# Editing a nanobody against a Chitinophagaceae hydroxylase domain protein

The target was an aspartyl/asparaginyl/proline hydroxylase domain-containing protein from Chitinophagaceae.

Target sequence: MQQEVALLESGLWKAHYNTAHYEGSWTILPLRSINGSIDNIISIHSAAAETIPAYKDTVLLQQCNYIRSVLAFFECEKTAVRLMKLHAGAVIKEHSDHDMRFEDGEVRLHIPVVTNAAVEFFLADERVPMQEGECWYLNLTLKHRINNFGNSDRIHLVLDCKVNDWIKKQFTTNTVLKKDFEEGQKPKQSKEEKLKIIAQLRLLNTTTALELADKMEKETE

Starting nanobody, numbered sequentially along the chain: EVQLVESGGGLVQPGGSLRLSCAASGSISSELPKAWYRQAPGKGRELVAGITSSGNTLYADSVKGRFTISRDNAKNTLYLQMNSLRPEDTAVYYCAFNFIHIVGLGGGGYWGQGTLVTVSS

Modelled complex:
């Protein structure tokens, strides 16, 4: 993946459309977009359009055999697929996105391709420690901010996926981990660790997660 | 409690072969997608190979044609057959079940503690 992204570094990266939300440079390269356009960096939730947008692979993605294999490994329909670059020294200000929750029928998955130790991603004031090659679901309807205080650019492969049974199985089969948060974890868990878990549960913003967060807050006192 | 236990690592000469195994303990669905990752000294973690319950596979370009991922759903076990090993394959190898991290659930999927593979003459 990093080799194909490195070949695209000279490509026509476009500034993120929410220009009020960042300082420095935050740029996008579309791999799958409406009509396959390399100029269209916007993701449209299917419920927001009177007609279903036609998402197609861009010519850039057609050159990336490994990235295409990664997309095929996710057994779900993809809408927008983008490389998102947060340049060295850039800041994405605290904000919340609309839609793209699991409950809304579409999810946004983040795969760090290139990152550095000085990148800080905060979701509801809790740091999310994403590493290269991992895949993360983040409920970005909650407040979040990102800093790249490093000397190198951060690049994520960002997949917008329609929820299907394959996605549902992965989210629902984490019930054991979810139950552990609801009942508390093993006794060596510190108060600081519990407060971080509570904040992360509030970030999920589901009825179950909020109930667990409330329960854990009472137990921490 | 759910645990993944890797085995089959060790020291091998260049051109040799190893087979890694990853056994799941506890109540983990055999239908989860599974993967092998590796981390070489001083480098980041990288995906080596993945397999879905439907048998769809993914390989890093550096290992294609040399490594084969497989699973036994009845035993809930993941395998990595590594042939034609090179010094560059030296790393700690990790197995993972359900590799999507969901915030607020302790980092998402299930990960093993790793097994060391050393390729040296």
């Amino acid at each position: 993946m990093q080799q194909e992204v490195a070949l695209l570094e000279s490509g026509l990266w476009k500034a993120h459309y929410n220009t009020a939300h960042y300082e420095g440079s935050w740029t996008i390269l579309p791999l799958r977009s409406i009509n396959g356009s390399i100029d269209n960096i916007i993701s449209i939730h299917s419920a927001a359009a009177e007609t279903i947008p036609a998402y197609k692979d861009t010519v850039l993605l057609q050159q990336c055999n490994y990235i295409r294999s990664v997309l095929a490994f996710f057994e779900c329909e993809k809408t927008a697929v983008r490389l998102m670059k947060l340049h060295a020294g850039a800041v994405i200000k605290e904000h919340s996105d609309h839609d793209m929750r699991f409950e809304d029928g579409e999810v946004r998955l983040h795969i760090p391709v290139v990152t550095n130790a000085a990148v800080e991603f905060f979701l509801a004031d809790e740091r999310v420690p994403m590493q290269e090659g991992e895949c993360w679901y983040l409920n970005l309807t909650l407040k979040h901010r990102i800093n790249n205080f490093g000397n190198s650019d951060r690049i994520h492969l960002v997949l917008d996926c329609k929820v299907n049974d394959w996605i549902k199985k992965q989210f629902t089969t984490n019930t054991v981990l979810k139950k552990d948060f609801e009942e508390g974890q093993k006794p060596k868990q510190s108060k600081e660790e519990k407060l971080k878990i509570i904040a992360q549960l509030r970030l999920l913003n589901t009825t179950t997660a909020l109930e667990l967060a409330d329960k854990m807050e009472k137990e921490t006192e | 409690e759910v645990q993944l236990v890797e085995s089959g690592g060790g020291l091998v000469q260049p051109g040799g072969s190893l087979r890694l195994s990853c056994a799941a303990s506890g109540s983990i669905s055999s239908e989860l997608p599974k993967a092998w990752y590796r981390q070489a000294p001083g480098k980041g973690r990288e995906l080596v190979a993945g397999i879905t319950s439907s048998g769809n596979t993914l390989y890093a370009d550096s290992v294609k044609g040399r490594f084969t991922i497989s699973r036994d759903n009845a035993k809930n076990t993941l395998y990595l057959q590594m042939n034609s090993l090179r010094p560059e394959d030296t790393a700690v190898y990790y197995c993972a079940f359900n590799f999507i991290h969901i915030v607020g659930l302790g980092g998402g999927g299930y990960w093993g503690q790793g097994t060391l593979v050393t390729v040296s003459s």

Every structure and change in binding described here was predicted by computation, not measured.

## Mutant 1: S54K

Swapped into the starting design, S54K impaired predicted binding. In the binder's CDR2 loop, Ser54 had hydrogen-bonded to target Glu75. Lysine might in principle pair with that carboxylate, but the mutant could not be placed reliably on the target. A short hydroxyl side chain may have suited the spacing better than a long, flexible amine. The starting design remained the incumbent.

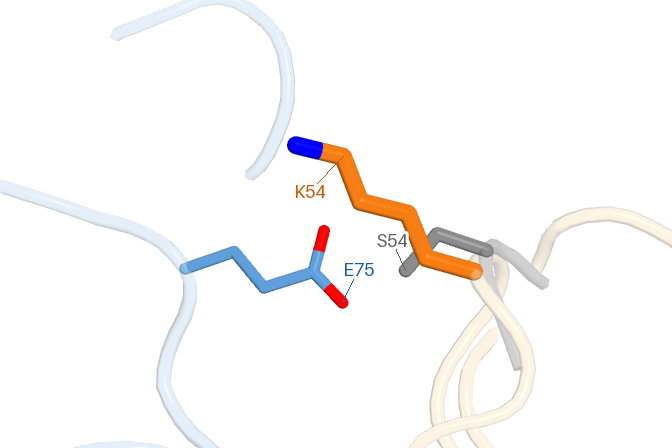
The S54K edit beside target Glu75, with the old side chain in gray, the new one in orange and the target residue in blue. The close-ups each come from a single predicted structure, whose polar contacts are dashed; a bond that most other predictions lack is treated as absent in the text.

## Mutant 2: P33T/V103R

For P33T/V103R, the model expected binding to rise. In CDR1, Pro33 had rested against target Gln170. Threonine, which has the hydroxyl and backbone NH that proline lacks, hydrogen-bonded to Gln170 through both side chain and backbone, and also met target Phe73. In CDR3, Val103 had nestled among target Leu123, Val128, Trp136 and Leu138, of which arginine kept only Leu123.

The binder shifted, bringing its Glu31 against target Lys169 and its Ile100 against target Phe74. The contacts looked richer at position 33 and poorer at 103, but neither edit was tested alone, so the gain belonged to the pair. Both were carried forward.

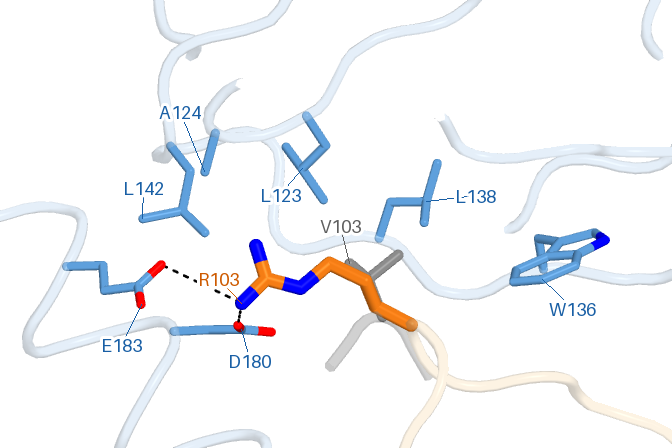
The V103R edit among target residues including Leu123, Trp136 and Leu138.

## Mutant 3: R103A

Here R103A was examined, and it enhanced predicted binding. The binder's Arg103 had leaned on target Leu123. Alanine instead touched target Val128 and Trp136, and its backbone hydrogen-bonded to that of target Tyr137. A small nonpolar residue probably suited this hydrophobic patch better than a bulky charge, letting the main chains approach. The incumbent now carried Thr33 and Ala103.

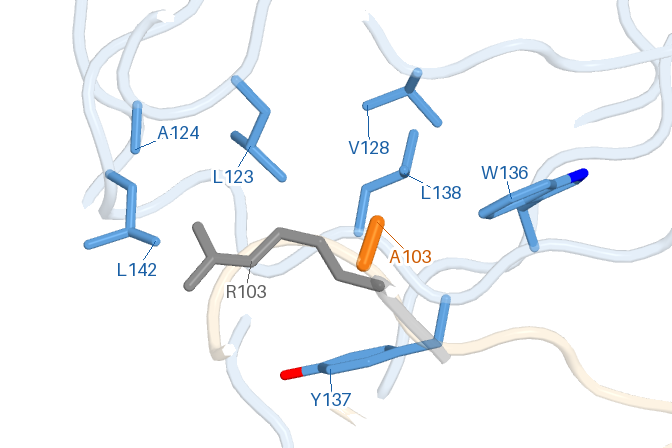
The R103A edit with target residues including Leu123, Val128, Trp136 and Tyr137.

## Mutant 4: H101R/L105D

With H101R/L105D, computed binding deteriorated sharply relative to the incumbent. In CDR3, His101 had lain against target Glu134 and Trp136 while pairing its backbone with target Cys135 and Tyr137. The binder's Leu105 had covered target Leu142 and Val176.

The mutant yielded no trustworthy complex, so its contacts could not be read. Aspartate would plausibly be costly beside those nonpolar residues, because a charge that sheds water needs a polar partner, but this pair did not separate the effects of its edits. Neither was kept.

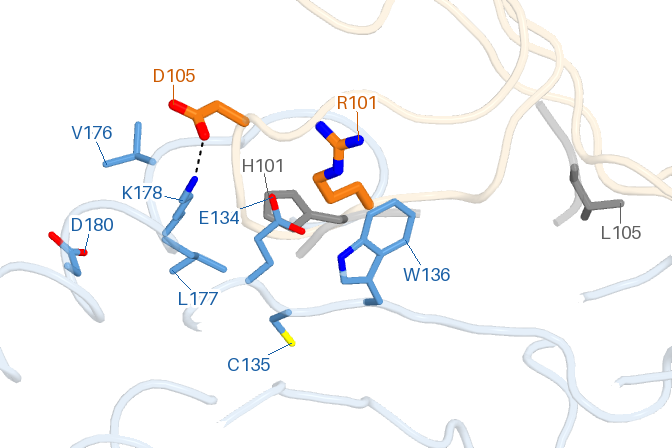
The H101R/L105D edits with target residues including Glu134, Trp136 and Val176.

## Mutant 5: G107R

The predicted affinity conferred by G107R trailed far behind that of the incumbent. Gly107 in CDR3 had only grazed target Asn174. Arginine formed a salt bridge with target Glu134, but the binder moved and its Asn56 no longer packed against target Phe73. Glycine may have allowed a loop shape that arginine disturbed, at a cost the new ion pair could not repay. Gly107 stayed.

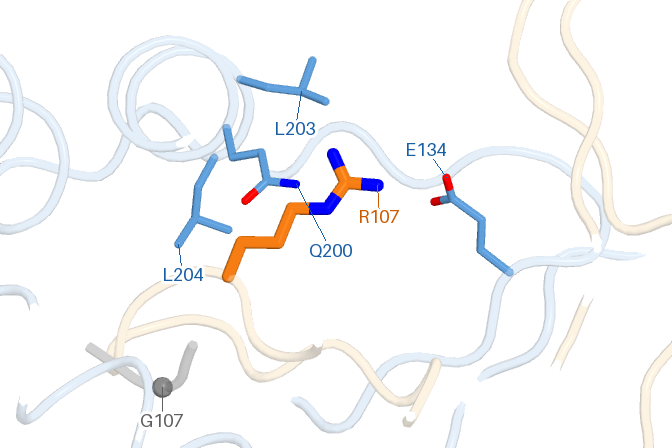
The G107R edit near target Glu134, Gln200, Leu203 and Leu204, with the old binder laid onto the new pose.

## Mutant 6: N56Y

Modelled in complex with the target, the N56Y mutant seemed a much weaker binder. Asn56 in CDR2 had touched target Phe73 and hydrogen-bonded to the backbone of Ala72 and Phe73. Tyrosine lay against both residues but bonded to the backbone of target Ser69 instead.

Farther away, binder Leu32 lost target Gln170, and binder Leu105 lost target Val176. The compact amide apparently fitted the target's main chain in a way the large ring could not reproduce. The edit was dropped.

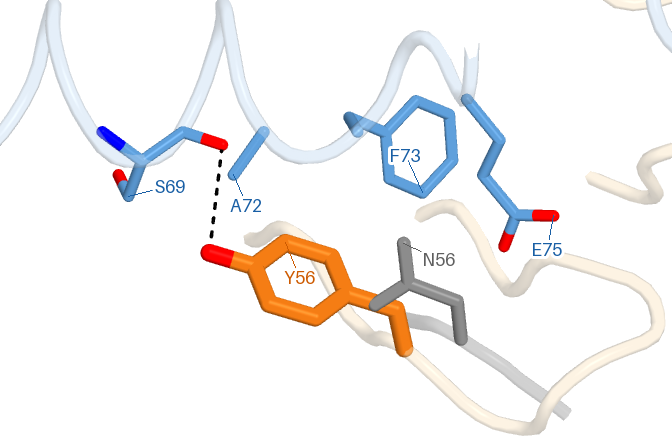
The N56Y edit with target Ser69, Ala72, Phe73 and Glu75.

## Mutant 7: H101R

Introduced alone into the incumbent, H101R severely impaired predicted binding. Arginine preserved histidine's backbone pairing with target Cys135 and Tyr137 and its contact with Trp136, and it made a salt bridge with Glu134. Yet the pose changed: binder Leu32 left target Gln170, and binder Asn56 lost its hydrogen bonds to target Ala72 and Phe73.

As with G107R, an attractive local charge pair seemed to come at the expense of the wider fit. His101 was retained, and the result showed that a large predicted loss did not require L105D.

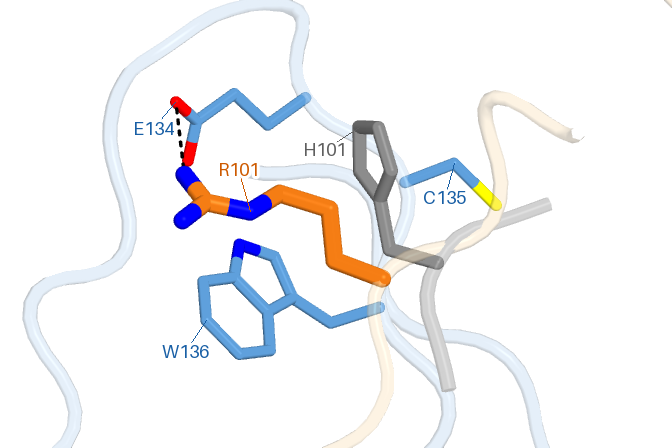
The H101R edit beside target Glu134, Cys135 and Trp136, with the old binder laid onto the new pose.

## Mutant 8: E31S

For E31S, binding was expected to fall. Glu31 in CDR1 had formed a salt bridge with target Lys169. Serine still touched the lysine and gained a hydrogen bond from its backbone to target Gln170, but it carried no charge. The existing ion pair was probably worth more than its replacement, and the incumbent kept Glu31.

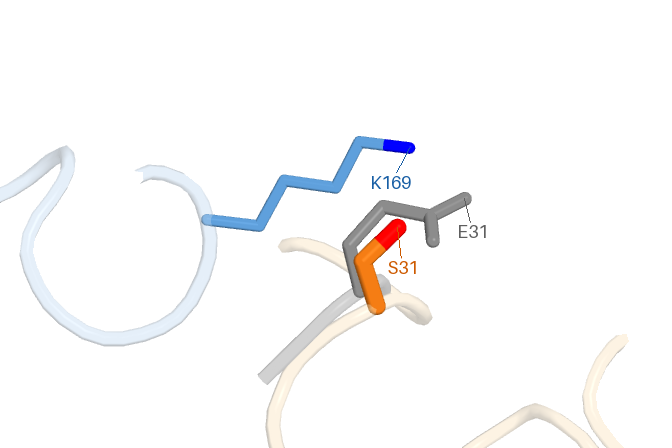
The E31S edit beside target Lys169.

## Mutant 9: I102V

When I102V was examined, predicted binding was essentially unaffected. Ile102 in CDR3 had contacted target Phe171 and Leu177. Valine, one carbon smaller, kept Phe171 and exchanged Leu177 for Tyr137. Either branched hydrophobic side chain appeared adequate, and with no clear gain the incumbent stood.

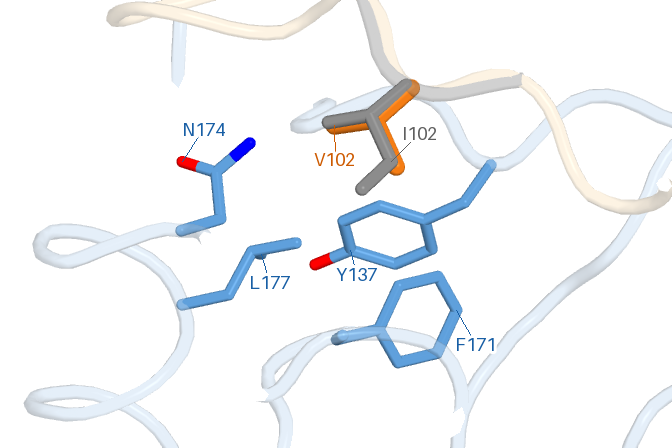
The I102V edit with target Tyr137, Phe171, Asn174 and Leu177.

## Mutant 10: T33F/I100L

With T33F/I100L, modelled binding deteriorated greatly against the incumbent. Binder Thr33 had hydrogen-bonded to target Gln170, while Ile100 in CDR3 had fitted among target Phe74, Leu109, Gln170 and Phe171. No dependable arrangement emerged for the mutant. Phenylalanine replaced a hydroxyl with a bulky ring, and leucine moved the branch point of a closely surrounded side chain. Either could have spoiled the fit, and both were discarded.

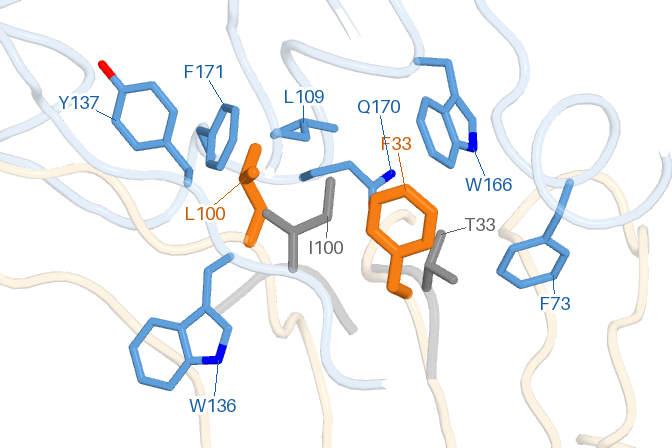
The T33F/I100L edits near target Phe73, Leu109, Gln170 and Phe171, with the mutant laid onto the earlier design's pose.

## Mutant 11: T57N/F99I

The computed affinity of T57N/F99I fell short of the incumbent's. Position 57 in CDR2 merely brushed target Phe73 with either side chain. In CDR3, Phe99 had spanned target Phe73, Phe74 and Cys135, whereas isoleucine reached only Phe73. Binder Asn56 also lost its hydrogen bond to Phe73, and binder Leu105 parted from target Val176. Losing the broad aromatic face was a plausible cause, though T57N could not be excluded. Neither edit was adopted.

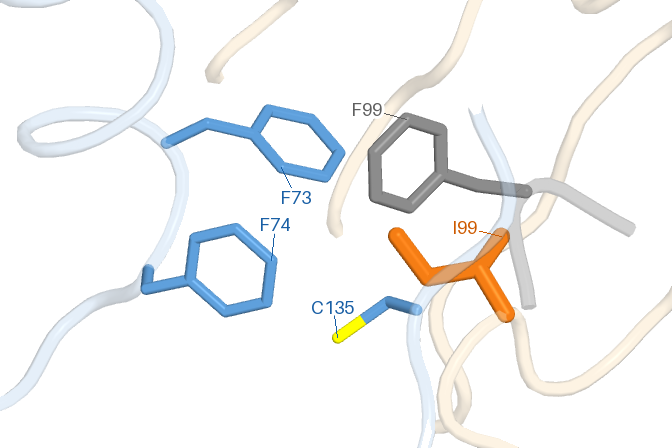
The F99I edit with target Phe73, Phe74 and Cys135.

## Mutant 12: I51R/Y59R

Modelled with the target, I51R/Y59R appeared to bind far more weakly. Both positions lay in CDR2. Residue 51 scarcely reached target Phe73 before or after, while Tyr59's backbone hydrogen bond to target Tyr66 gave way to a glancing contact. The binder moved, its Leu32 gaining target Thr173 and its Leu105 losing target Val176.

These modest changes did not explain so large a drop. The original side chains may have supported the nanobody's own structure, and both were retained.

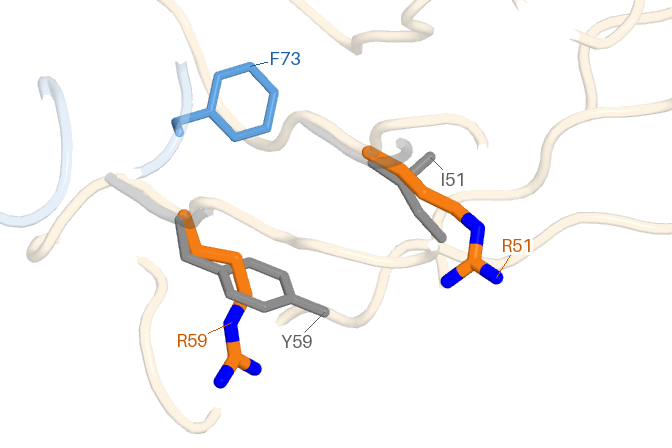
The I51R/Y59R edits and target Phe73, with the old binder laid onto the new pose.

## Mutant 13: L58Y

Placed in the incumbent, L58Y greatly impaired predicted binding. Leu58 in CDR2 had sat against target Tyr66, Val70 and Phe73, along one face of a helix. With tyrosine, the model found no convincing binding mode. The longer, hydroxyl-tipped ring perhaps could not fit where leucine did, and the edit was set aside.

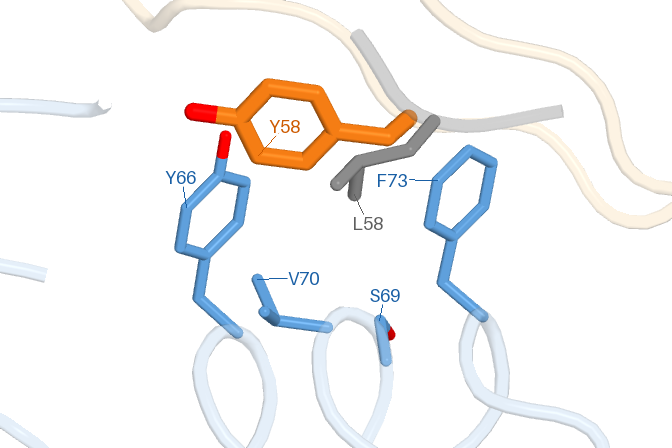
The L58Y edit with target Tyr66, Ser69, Val70 and Phe73.

## Mutant 14: G50D

For G50D, the model expected binding to fall steeply. Gly50 in CDR2 had made only slight contact with target Phe73, and the mutant's placement was too uncertain to interpret. Glycine may have mattered for the room it left, since aspartate would add both bulk and charge near the aromatic ring. The incumbent was unchanged.

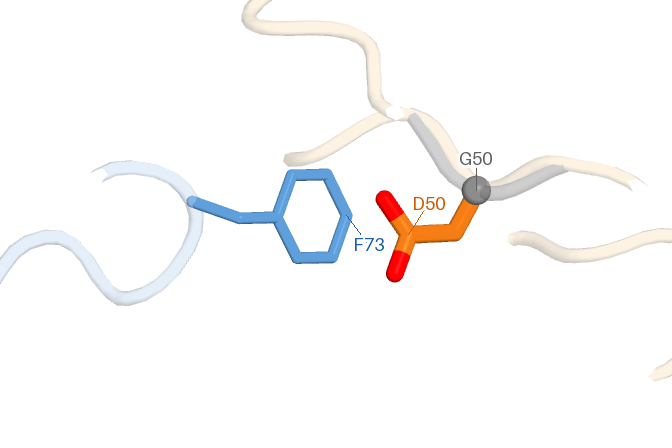
The G50D edit beside target Phe73, with the mutant laid onto the earlier design's pose.

## The resulting design and what the target favored

The best design carried P33T/V103A relative to the start. Its predicted binding was far better than the starting nanobody's, and its interface was modelled with moderate confidence.

Final sequence: EVQLVESGGGLVQPGGSLRLSCAASGSISSELTKAWYRQAPGKGRELVAGITSSGNTLYADSVKGRFTISRDNAKNTLYLQMNSLRPEDTAVYYCAFNFIHIAGLGGGGYWGQGTLVTVSS

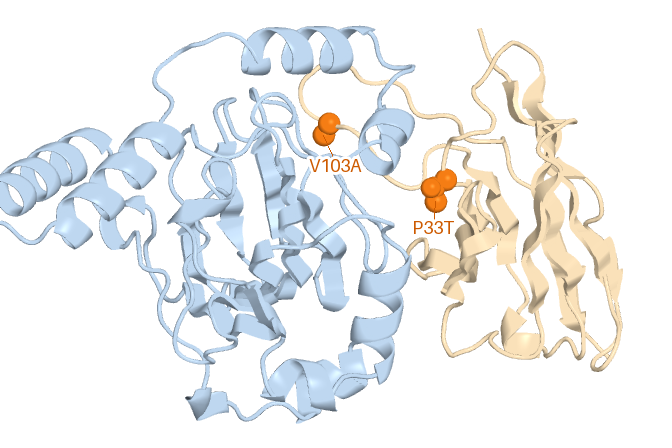
The whole final complex, with the target pale blue, the binder pale orange and the side chains changed by P33T/V103A as orange spheres.

The predictions favored a binder that covered target Phe73, Phe74 and Phe171 with well-fitted hydrophobic side chains: Leu58, Phe99, Ile100, and isoleucine or valine at 102. They also favored backbone pairing between CDR3 and the target strand from Cys135 to Tyr137, with histidine at binder position 101 and a small nonpolar residue at 103. Around this core, they preferred short polar groups and an existing ion pair: binder Thr33 with target Gln170, Ser54 with target Glu75, Asn56 with the target backbone, and Glu31 with target Lys169.

They disfavored large rings at binder positions 56 and 58, lysine at 54, aspartate at 50, and arginines at 101 or 107 that reached target Glu134 while contacts elsewhere were lost. Against this target, the predictions rewarded side chains that preserved the fit of all three loops together.